The target was DEK from flowering plants (Mesangiospermae), possibly a single domain of it: MEAEAEAEAARKAEEGIEEKILGALRARVSDFKEQADSITLENVRRTLEKDLGMNAYALDAHKRFIKQSLEQV

The starting binder was an antibody Fv: VH: QVQLQQSGAELVKPGASVKISCKASGVTSTDFDMNWVKQRPGKGLEWIGQINLEDGDINYNGKFKGKATLTADKSSSTAYMQLSSLSSEDSAVYFCARDDPSSKFLMMAYWGQGTSVTVSS VL: DIQMTQTTSSLSASLGDRVTISCRASQDIGYYLNWYQQKPDGTVKLLIYYTTRLYSGVPSRFSGSGSGTDYSLTISNLEQEDIATYFCQQYPILLFTFGGGTKLEIK

Computed backbone of the complex, before any changes:
């Protein structure tokens, strides 16, 4: 009951941040494709953090989602 | 089923280096994060860093940059941690722990048995 | 940096009891909180991830709750095998930080 409400709130928060990440990633697709030979997954996260106005390293918590999203290009 | 086997206990002198191994078995892919965690006697757990065995992505706890070096051998599904310039504060049990890559959430789903490192003069 | 506080360092309970272990973050961690069990022999297992999600193979008597800075682990119907130390862990801020642990004993 309370656990179900908490699980729903957690799901909505995760969806919100995922939508922001996808938006920032789509805005950068051309840039990342141009840098494909030299760019690292860490560099992608640092770039998206700056684009989103987040603190450095904040997107490391979402590294799996970002990697999976990049593979779907 | 996933199992992590760590190398055996180490007794080393101050100033030396040690390299601990962690072999993953029962895995179908090397696309996972291997974490390393320090536990000193009577102390809590400290995360050291992680390495993805497939793509080589590495993240360190800033406290352990320069102390720990993470590497991996994809072909043997083995991760390594080297600790350098050892001192008494490095005496601890060190765990490897891998995530569950089927989840988008980060966690340490499977743990090795621990490797005891004792630094004594 | 973030601090994860488990104010109860040890607690004793009886078989069959309902036990709640608390964990507090020094700042909002947005549900990115996991719980681990370390048995007396040193073995560590994941119990709960993302605040409320039970990991595969973990008994349903374990549950998690919380939001913001305040989180808890609940063990219903305490069993002998639940003698262990329980650690919380956050991961959005400088990746992983563990709480100090709560040792659970059966009296």
């Amino acid at each position: 009951m309370e656990a179900e409400a908490e699980a729903e709130a957690a799901r909505k928060a995760e969806e919100g941040i995922e939508e922001k990440i996808l938006g920032a990633l789509r805005a950068r697709v051309s840039d990342f494709k141009e840098q494909a030979d030299s760019i690292t997954l860490e560099n992608v996260r640092r770039t998206l953090e700056k684009d989103l106005g987040m603190n450095a390293y904040a997107l490391d918590a979402h590294k799996r989602f970002i990697k999976q999203s990049l593979e779907q290009v | 089923q996933v199992q992590l086997q760590q190398s055996g206990a180490e007794l080393v002198k101050p100033g030396a280096s040690v390299k601990i191994s962690c072999k993953a078995s029962g895995v179908t892919s090397t696309d996972f994060d291997m974490n390393w965690v320090k536990q000193r006697p009577g102390k809590g757990l400290e995360w050291i860093g992680q390495i993805n065995l497939e793509d080589g992505d590495i993240n360190y706890n800033g406290k352990f940059k320069g102390k720990a070096t993470l590497t991996a051998d994809k072909s043997s599904s083995t991760a390594y941690m080297q600790l350098s310039s050892l001192s008494s504060e490095d005496s601890a049990v060190y765990f490897c722990a891998r995530d569950d890559p089927s989840s988008k959430f980060l966690m340490m789903a499977y743990w090795g048995q621990g490797t005891s490192v004792t630094v004594s003069s | 940096d973030i601090q994860m506080t488990q104010t109860t360092s040890s607690l004793s309970a009886s078989l069959g009891d309902r036990v709640t272990i608390s964990c507090r973050a020094s700042q909002d961690i947005g549900y990115y909180l996991n719980w681990y069990q370390q048995k007396p022999d040193g073995t560590v297992k994941l119990l709960i991830y993302y605040t409320t999600r039970l990991y595969s193979g973990v008994p349903s008597r374990f549950s998690g709750s919380g939001s913001g800075t305040d989180y808890s682990l609940t063990i219903s119907n305490l069993e002998q095998e639940d003698i262990a130390t329980y650690f919380c862990q956050q991961y959005p801020i400088l990746l992983f930080t563990f709480g100090g642990g709560t040792k659970l004993e059966i009296k």

Binder residues are marked HC (heavy chain) or LC (light chain) and numbered sequentially along each chain; all others belong to the target. The site was mostly helical. On one side, basic Lys63, Arg64 and Lys67 faced HC aspartates. On the other, Ala9, Ala10, Ala13, Ala61 and His62 met LC tyrosines, while Glu14 and Glu18 met CDR-H3. All structures and binding outcomes here were predicted, with no experiments behind them.

## Trial 1: HC F105Y

HC F105Y rendered the binder neither more nor less potent in predicted binding. This CDR-H3 ring still lay against Glu14, and its new hydrogen bond to that residue brought no clear benefit. The starting design remained the current lead.

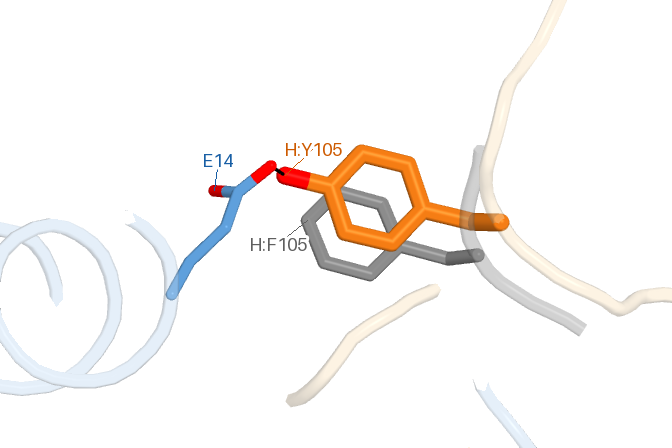
HC F105Y beside Glu14, with the old side chain gray, the new one orange and the target blue. Only one of the repeated predictions is pictured each time, with dashes for its possible hydrogen bonds; the description keeps to bonds found in a majority of the models.

## Trial 2: LC Y91M

The predicted affinity of the LC Y91M variant, set against the current lead, came out behind. The CDR-L3 tyrosine had rested on Ala61, which methionine only grazed, and LC Tyr31 lost contact with Ala13. A broad ring probably covered the small alanine better than a flexible chain did.

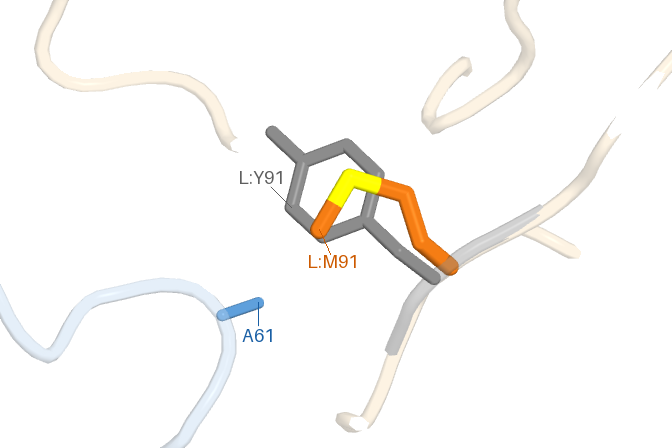
LC Y91M beside target Ala61.

## Trial 3: LC Y31T

Per the model, LC Y31T probably lowered affinity. The CDR-L1 tyrosine had spanned Ala9, Ala10 and Ala13, a surface that threonine seemed too short to reach. A backbone hydrogen bond from framework LC Gly66 to Glu6 also disappeared.

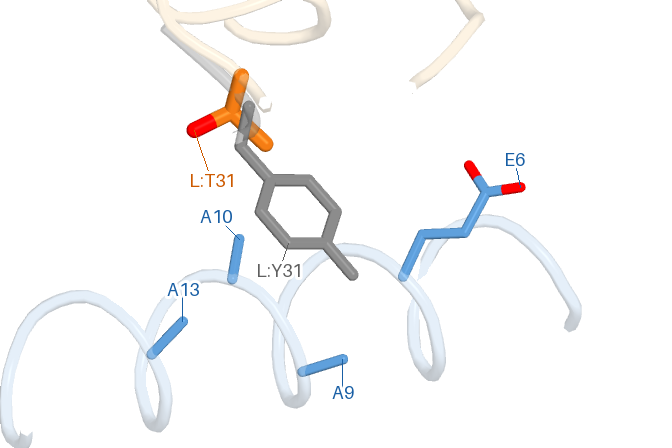
LC Y31T with target Glu6, Ala9, Ala10 and Ala13.

## Trial 4: LC Y50G

Given LC Y50G, predicted binding dropped. This CDR-L2 tyrosine had covered Ala10 and Glu14 and hydrogen-bonded to the Ala10 backbone. Glycine did neither, and HC Phe105, LC Tyr31 and LC Tyr32 also lost packing, suggesting that the ring supported its neighbours.

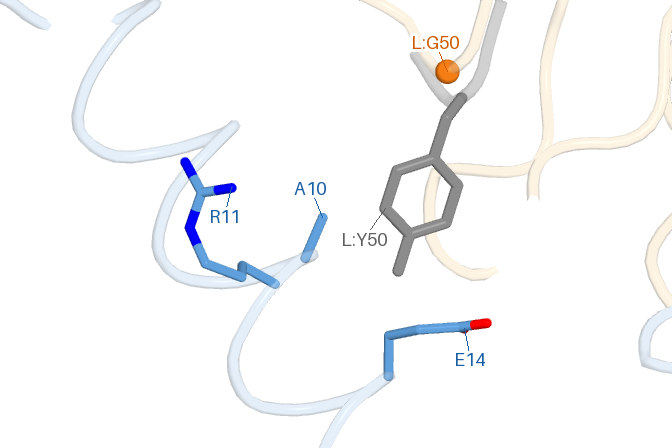
LC Y50G with target Ala10, Arg11 and Glu14.

## Trial 5: HC D31K, D33Q and F105W

Under HC D31K, D33Q and F105W, computed affinity went down sharply. The CDR-H1 aspartates had formed salt bridges, HC Asp31 with Lys67 and HC Asp33 with Lys63 and Arg64, while HC Phe105 lay on Glu14. The variant could not be placed reliably on the target. Losing negative charge beside a basic patch was a plausible cause, though no replacement was isolated.

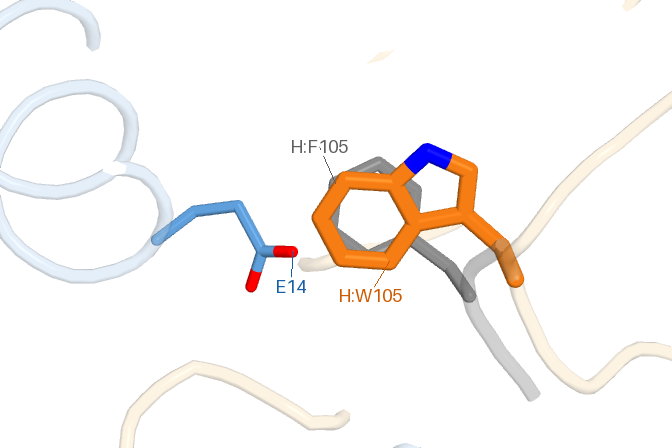
HC F105W beside target Glu14.

## Trial 6: HC N52W

With HC N52W, the binder was predicted to hold the target less firmly. The CDR-H2 asparagine had only brushed Lys67, whereas tryptophan pressed against Leu41, Lys63 and Lys67. However, HC Asp57 now sat near the like-charged Glu42, and HC Ser103 lost its backbone hydrogen bond to Arg64. Those costs may have outweighed the added packing.

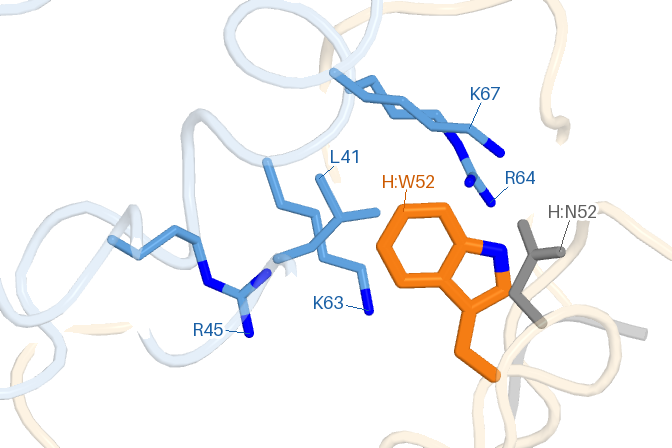
HC N52W with target Leu41, Arg45, Lys63, Arg64 and Lys67.

## Trial 7: LC I93T

LC I93T rendered the binder more potent in predicted binding and was carried forward. The CDR-L3 isoleucine had made no lasting contact. Threonine lightly touched Tyr57 and Asp60, and neighbouring LC Leu94 settled against Lys63. A smaller, polar side chain may have helped the loop seat itself.

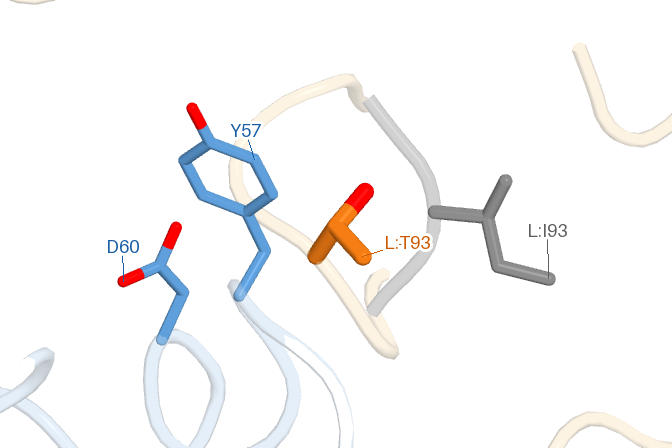
LC I93T near target Tyr57 and Asp60, with the old binder laid onto the new pose.

## Trial 8: HC D99Q

The modelled affinity of the HC D99Q variant came out behind that of the current lead. The CDR-H3 aspartate had formed a salt bridge with Arg64, whereas glutamine found no stable partner. A new backbone hydrogen bond from HC Pro101 to Arg64 apparently did not compensate.

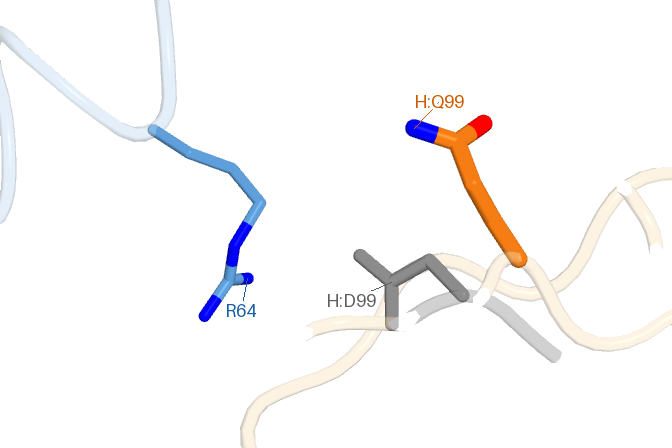
HC D99Q beside target Arg64.

## Trial 9: HC D99S

Per the model, HC D99S probably boosted affinity, and this variant became the current lead. Serine also gave up the salt bridge and made no lasting contact, but both HC Asp31 and HC Pro101 gained backbone hydrogen bonds to Arg64. Charge loss alone therefore could not explain the glutamine result. The smaller serine perhaps let Arg64 settle against the loops.

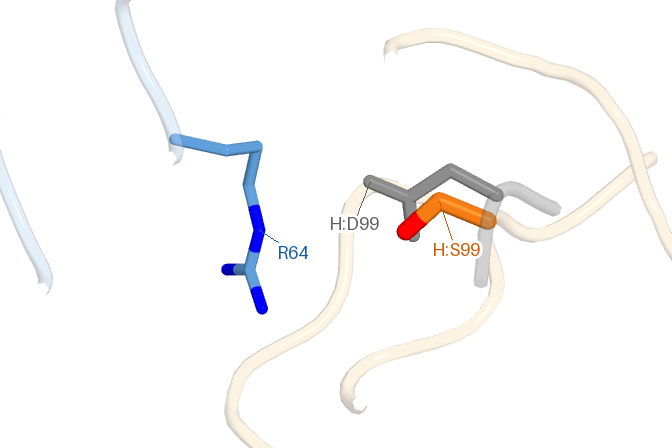
HC D99S beside target Arg64.

## Trial 10: LC Y32F

Given LC Y32F, predicted binding dropped steeply. The CDR-L1 ring still covered Ala61 and His62, but its hydrogen bond to His62 was gone. So were the salt bridges that HC Lys104 and LC Arg53 made to Glu14 in the current lead. The hydroxyl seemed to help organize this region.

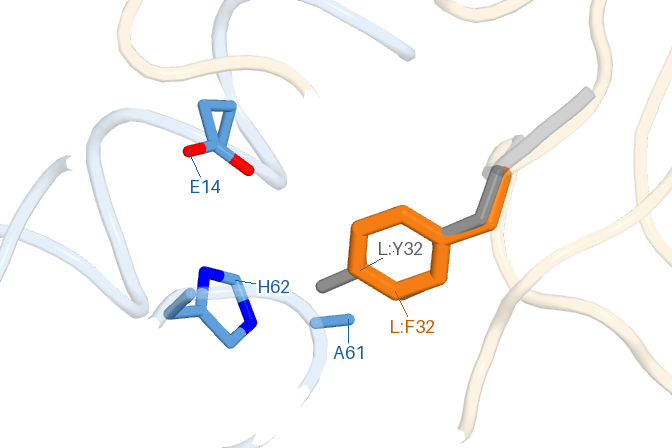
LC Y32F with target Glu14, Ala61 and His62.

## Trial 11: LC Y32Q

Under LC Y32Q, computed affinity went down. Glutamine only skimmed Ala61 and His62, and the same hydrogen bond and salt bridges were lost. Neither a bare ring nor a polar chain matched tyrosine, though the contacts did not explain why glutamine cost less than phenylalanine.

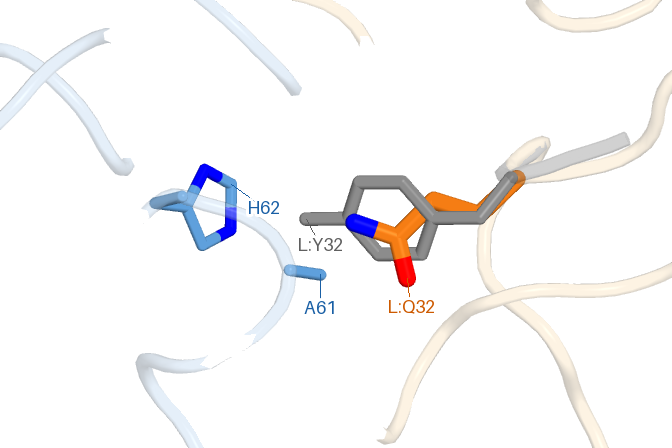
LC Y32Q with target Ala61 and His62.

## Trial 12: HC D33W

With HC D33W, the binder was predicted to hold the target far less firmly. The aspartate had paired with Lys63, and no trustworthy bound arrangement emerged for tryptophan. Together with trial 5, this suggested a need for the small acidic residue, although lost charge and added bulk could not be separated.

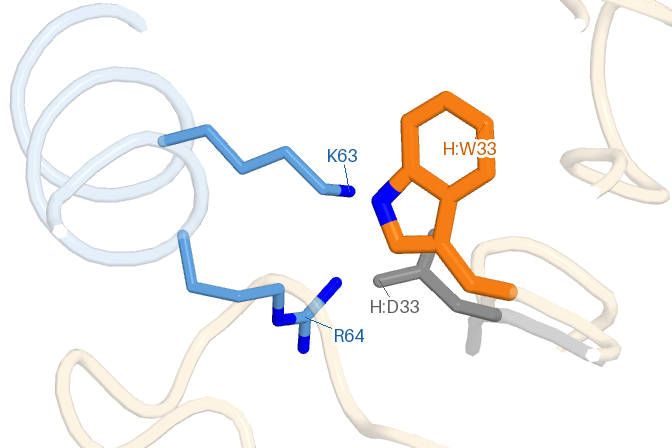
HC D33W near target Lys63 and Arg64, with the variant laid onto the earlier design's pose.

## Trial 13: HC D31Y

HC D31Y rendered the binder much less potent in predicted binding. Despite lying near acidic Glu71, the aspartate had formed salt bridges with Arg64 and Lys67 and a backbone hydrogen bond to Arg64. Tyrosine merely leaned on Lys67. HC Ser103 regained its bond to Arg64, but charge pairing apparently mattered more.

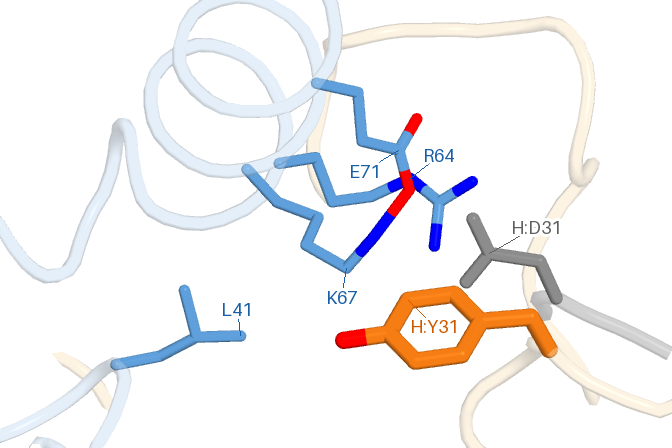
HC D31Y with target Leu41, Arg64, Lys67 and Glu71.

## Trial 14: HC F32Y, HC S99Q and LC P92V

The predicted affinity of the variant with HC F32Y, HC S99Q and LC P92V came out ahead, and all three entered the current lead. Neither HC position had been in stable contact; now HC Tyr32 grazed Arg64 and HC Gln99 packed against it. LC Val92 added a light touch on Asp60 to proline's slight contacts with Tyr57 and Ala61. Arg64 gained a backbone hydrogen bond from HC Ser103 but lost its salt bridge to HC Asp31.

No single replacement could take the credit. Glutamine at HC 99 had made no lasting contact in trial 8, so its role probably depended on its surroundings.

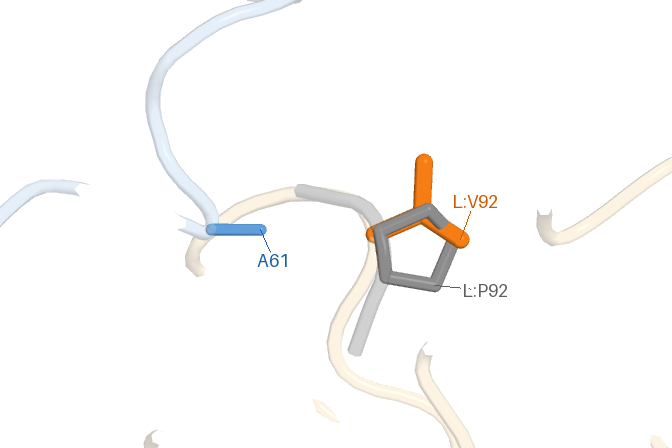
LC P92V beside target Ala61.

## Trial 15: HC N52R

Per the model, HC N52R probably lowered affinity greatly. Asparagine had sat at the edge of Lys67, and the arginine variant had no dependable placement. Repulsion from the basic patch was plausible, and the earlier tryptophan result suggested that bulk was also unwelcome.

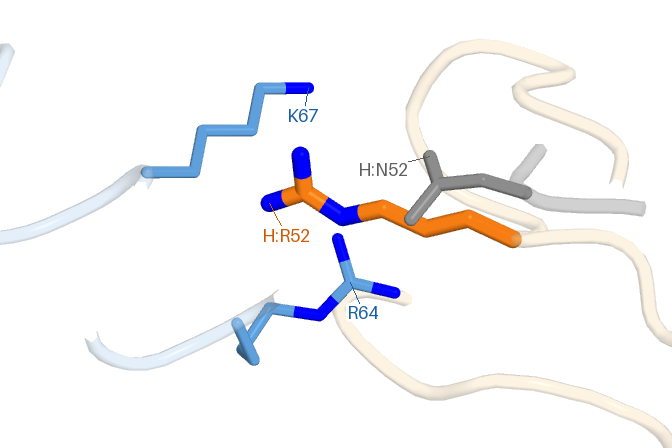
HC N52R with target Arg64 and Lys67.

## Trial 16: LC R53N

Given LC R53N, predicted binding stayed level, and the current lead was retained. Asparagine lost the CDR-L2 arginine's salt bridge to Glu14 and found no substitute. That bridge was perhaps dispensable because HC Lys104 also paired with Glu14.

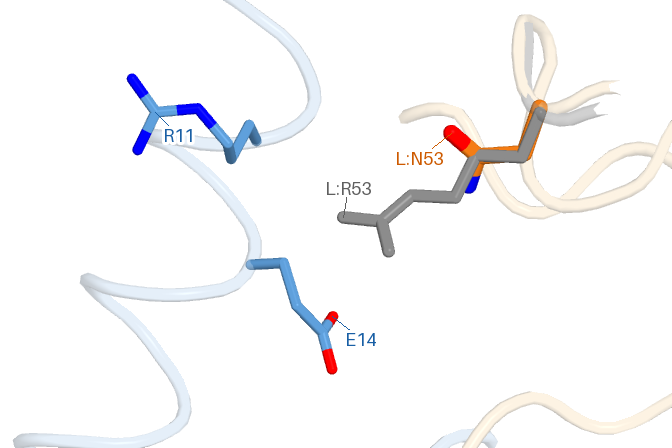
LC R53N with target Arg11 and Glu14.

## Trial 17: HC F105L, HC L106Y and LC L94F

Under HC F105L, HC L106Y and LC L94F, computed affinity went down sharply. HC Leu105 still lay on Glu14, but HC Tyr106 only brushed Ala61, where leucine had fitted against Ala61, Lys63 and Arg64. LC Phe94 kept the packing against Asp60 and Lys63 but lost the backbone hydrogen bond to Asp60. Arg64 also lost its contacts with HC Gln99 and HC Ser103. The larger rings may have disturbed the fit, but their effects were not isolated.

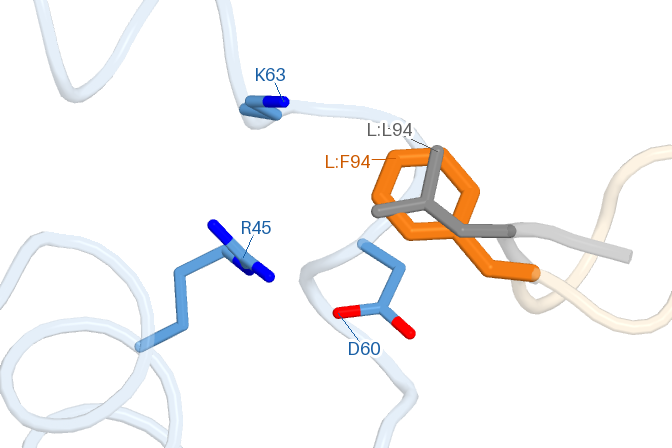
LC L94F with target Arg45, Asp60 and Lys63.

## The final design and what the target wants

The best design came from trial 14 and was predicted to bind far better than the start. It differed from it by HC F32Y, HC D99Q (by way of serine), LC P92V and LC I93T: VH: QVQLQQSGAELVKPGASVKISCKASGVTSTDYDMNWVKQRPGKGLEWIGQINLEDGDINYNGKFKGKATLTADKSSSTAYMQLSSLSSEDSAVYFCARQDPSSKFLMMAYWGQGTSVTVSS VL: DIQMTQTTSSLSASLGDRVTISCRASQDIGYYLNWYQQKPDGTVKLLIYYTTRLYSGVPSRFSGSGSGTDYSLTISNLEQEDIATYFCQQYVTLLFTFGGGTKLEIK

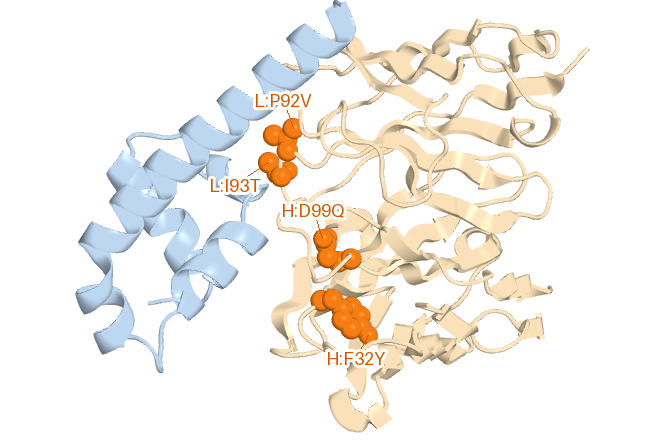
The final complex, with the target pale blue, the binder pale orange and side chains that differ from the start as orange spheres.

The predictions favored aspartates at HC 31 and 33, facing Lys67 and Lys63, and tyrosines at LC 31, 50 and 91 over the target's alanines. LC 32 did best with both ring and hydroxyl against His62. Arg64 was well served by backbone hydrogen bonds, with serine at HC 99, or with glutamine there alongside HC Tyr32 and LC Val92. Threonine was preferred to isoleucine at LC 93. Leucines at HC 106 and LC 94 appeared worth keeping, on weaker evidence, while HC 105 tolerated tyrosine and LC 53 asparagine.

The predictions argued against trimming the LC tyrosines, removing the CDR-H1 acids, or placing a bulky or positive side chain at HC 52.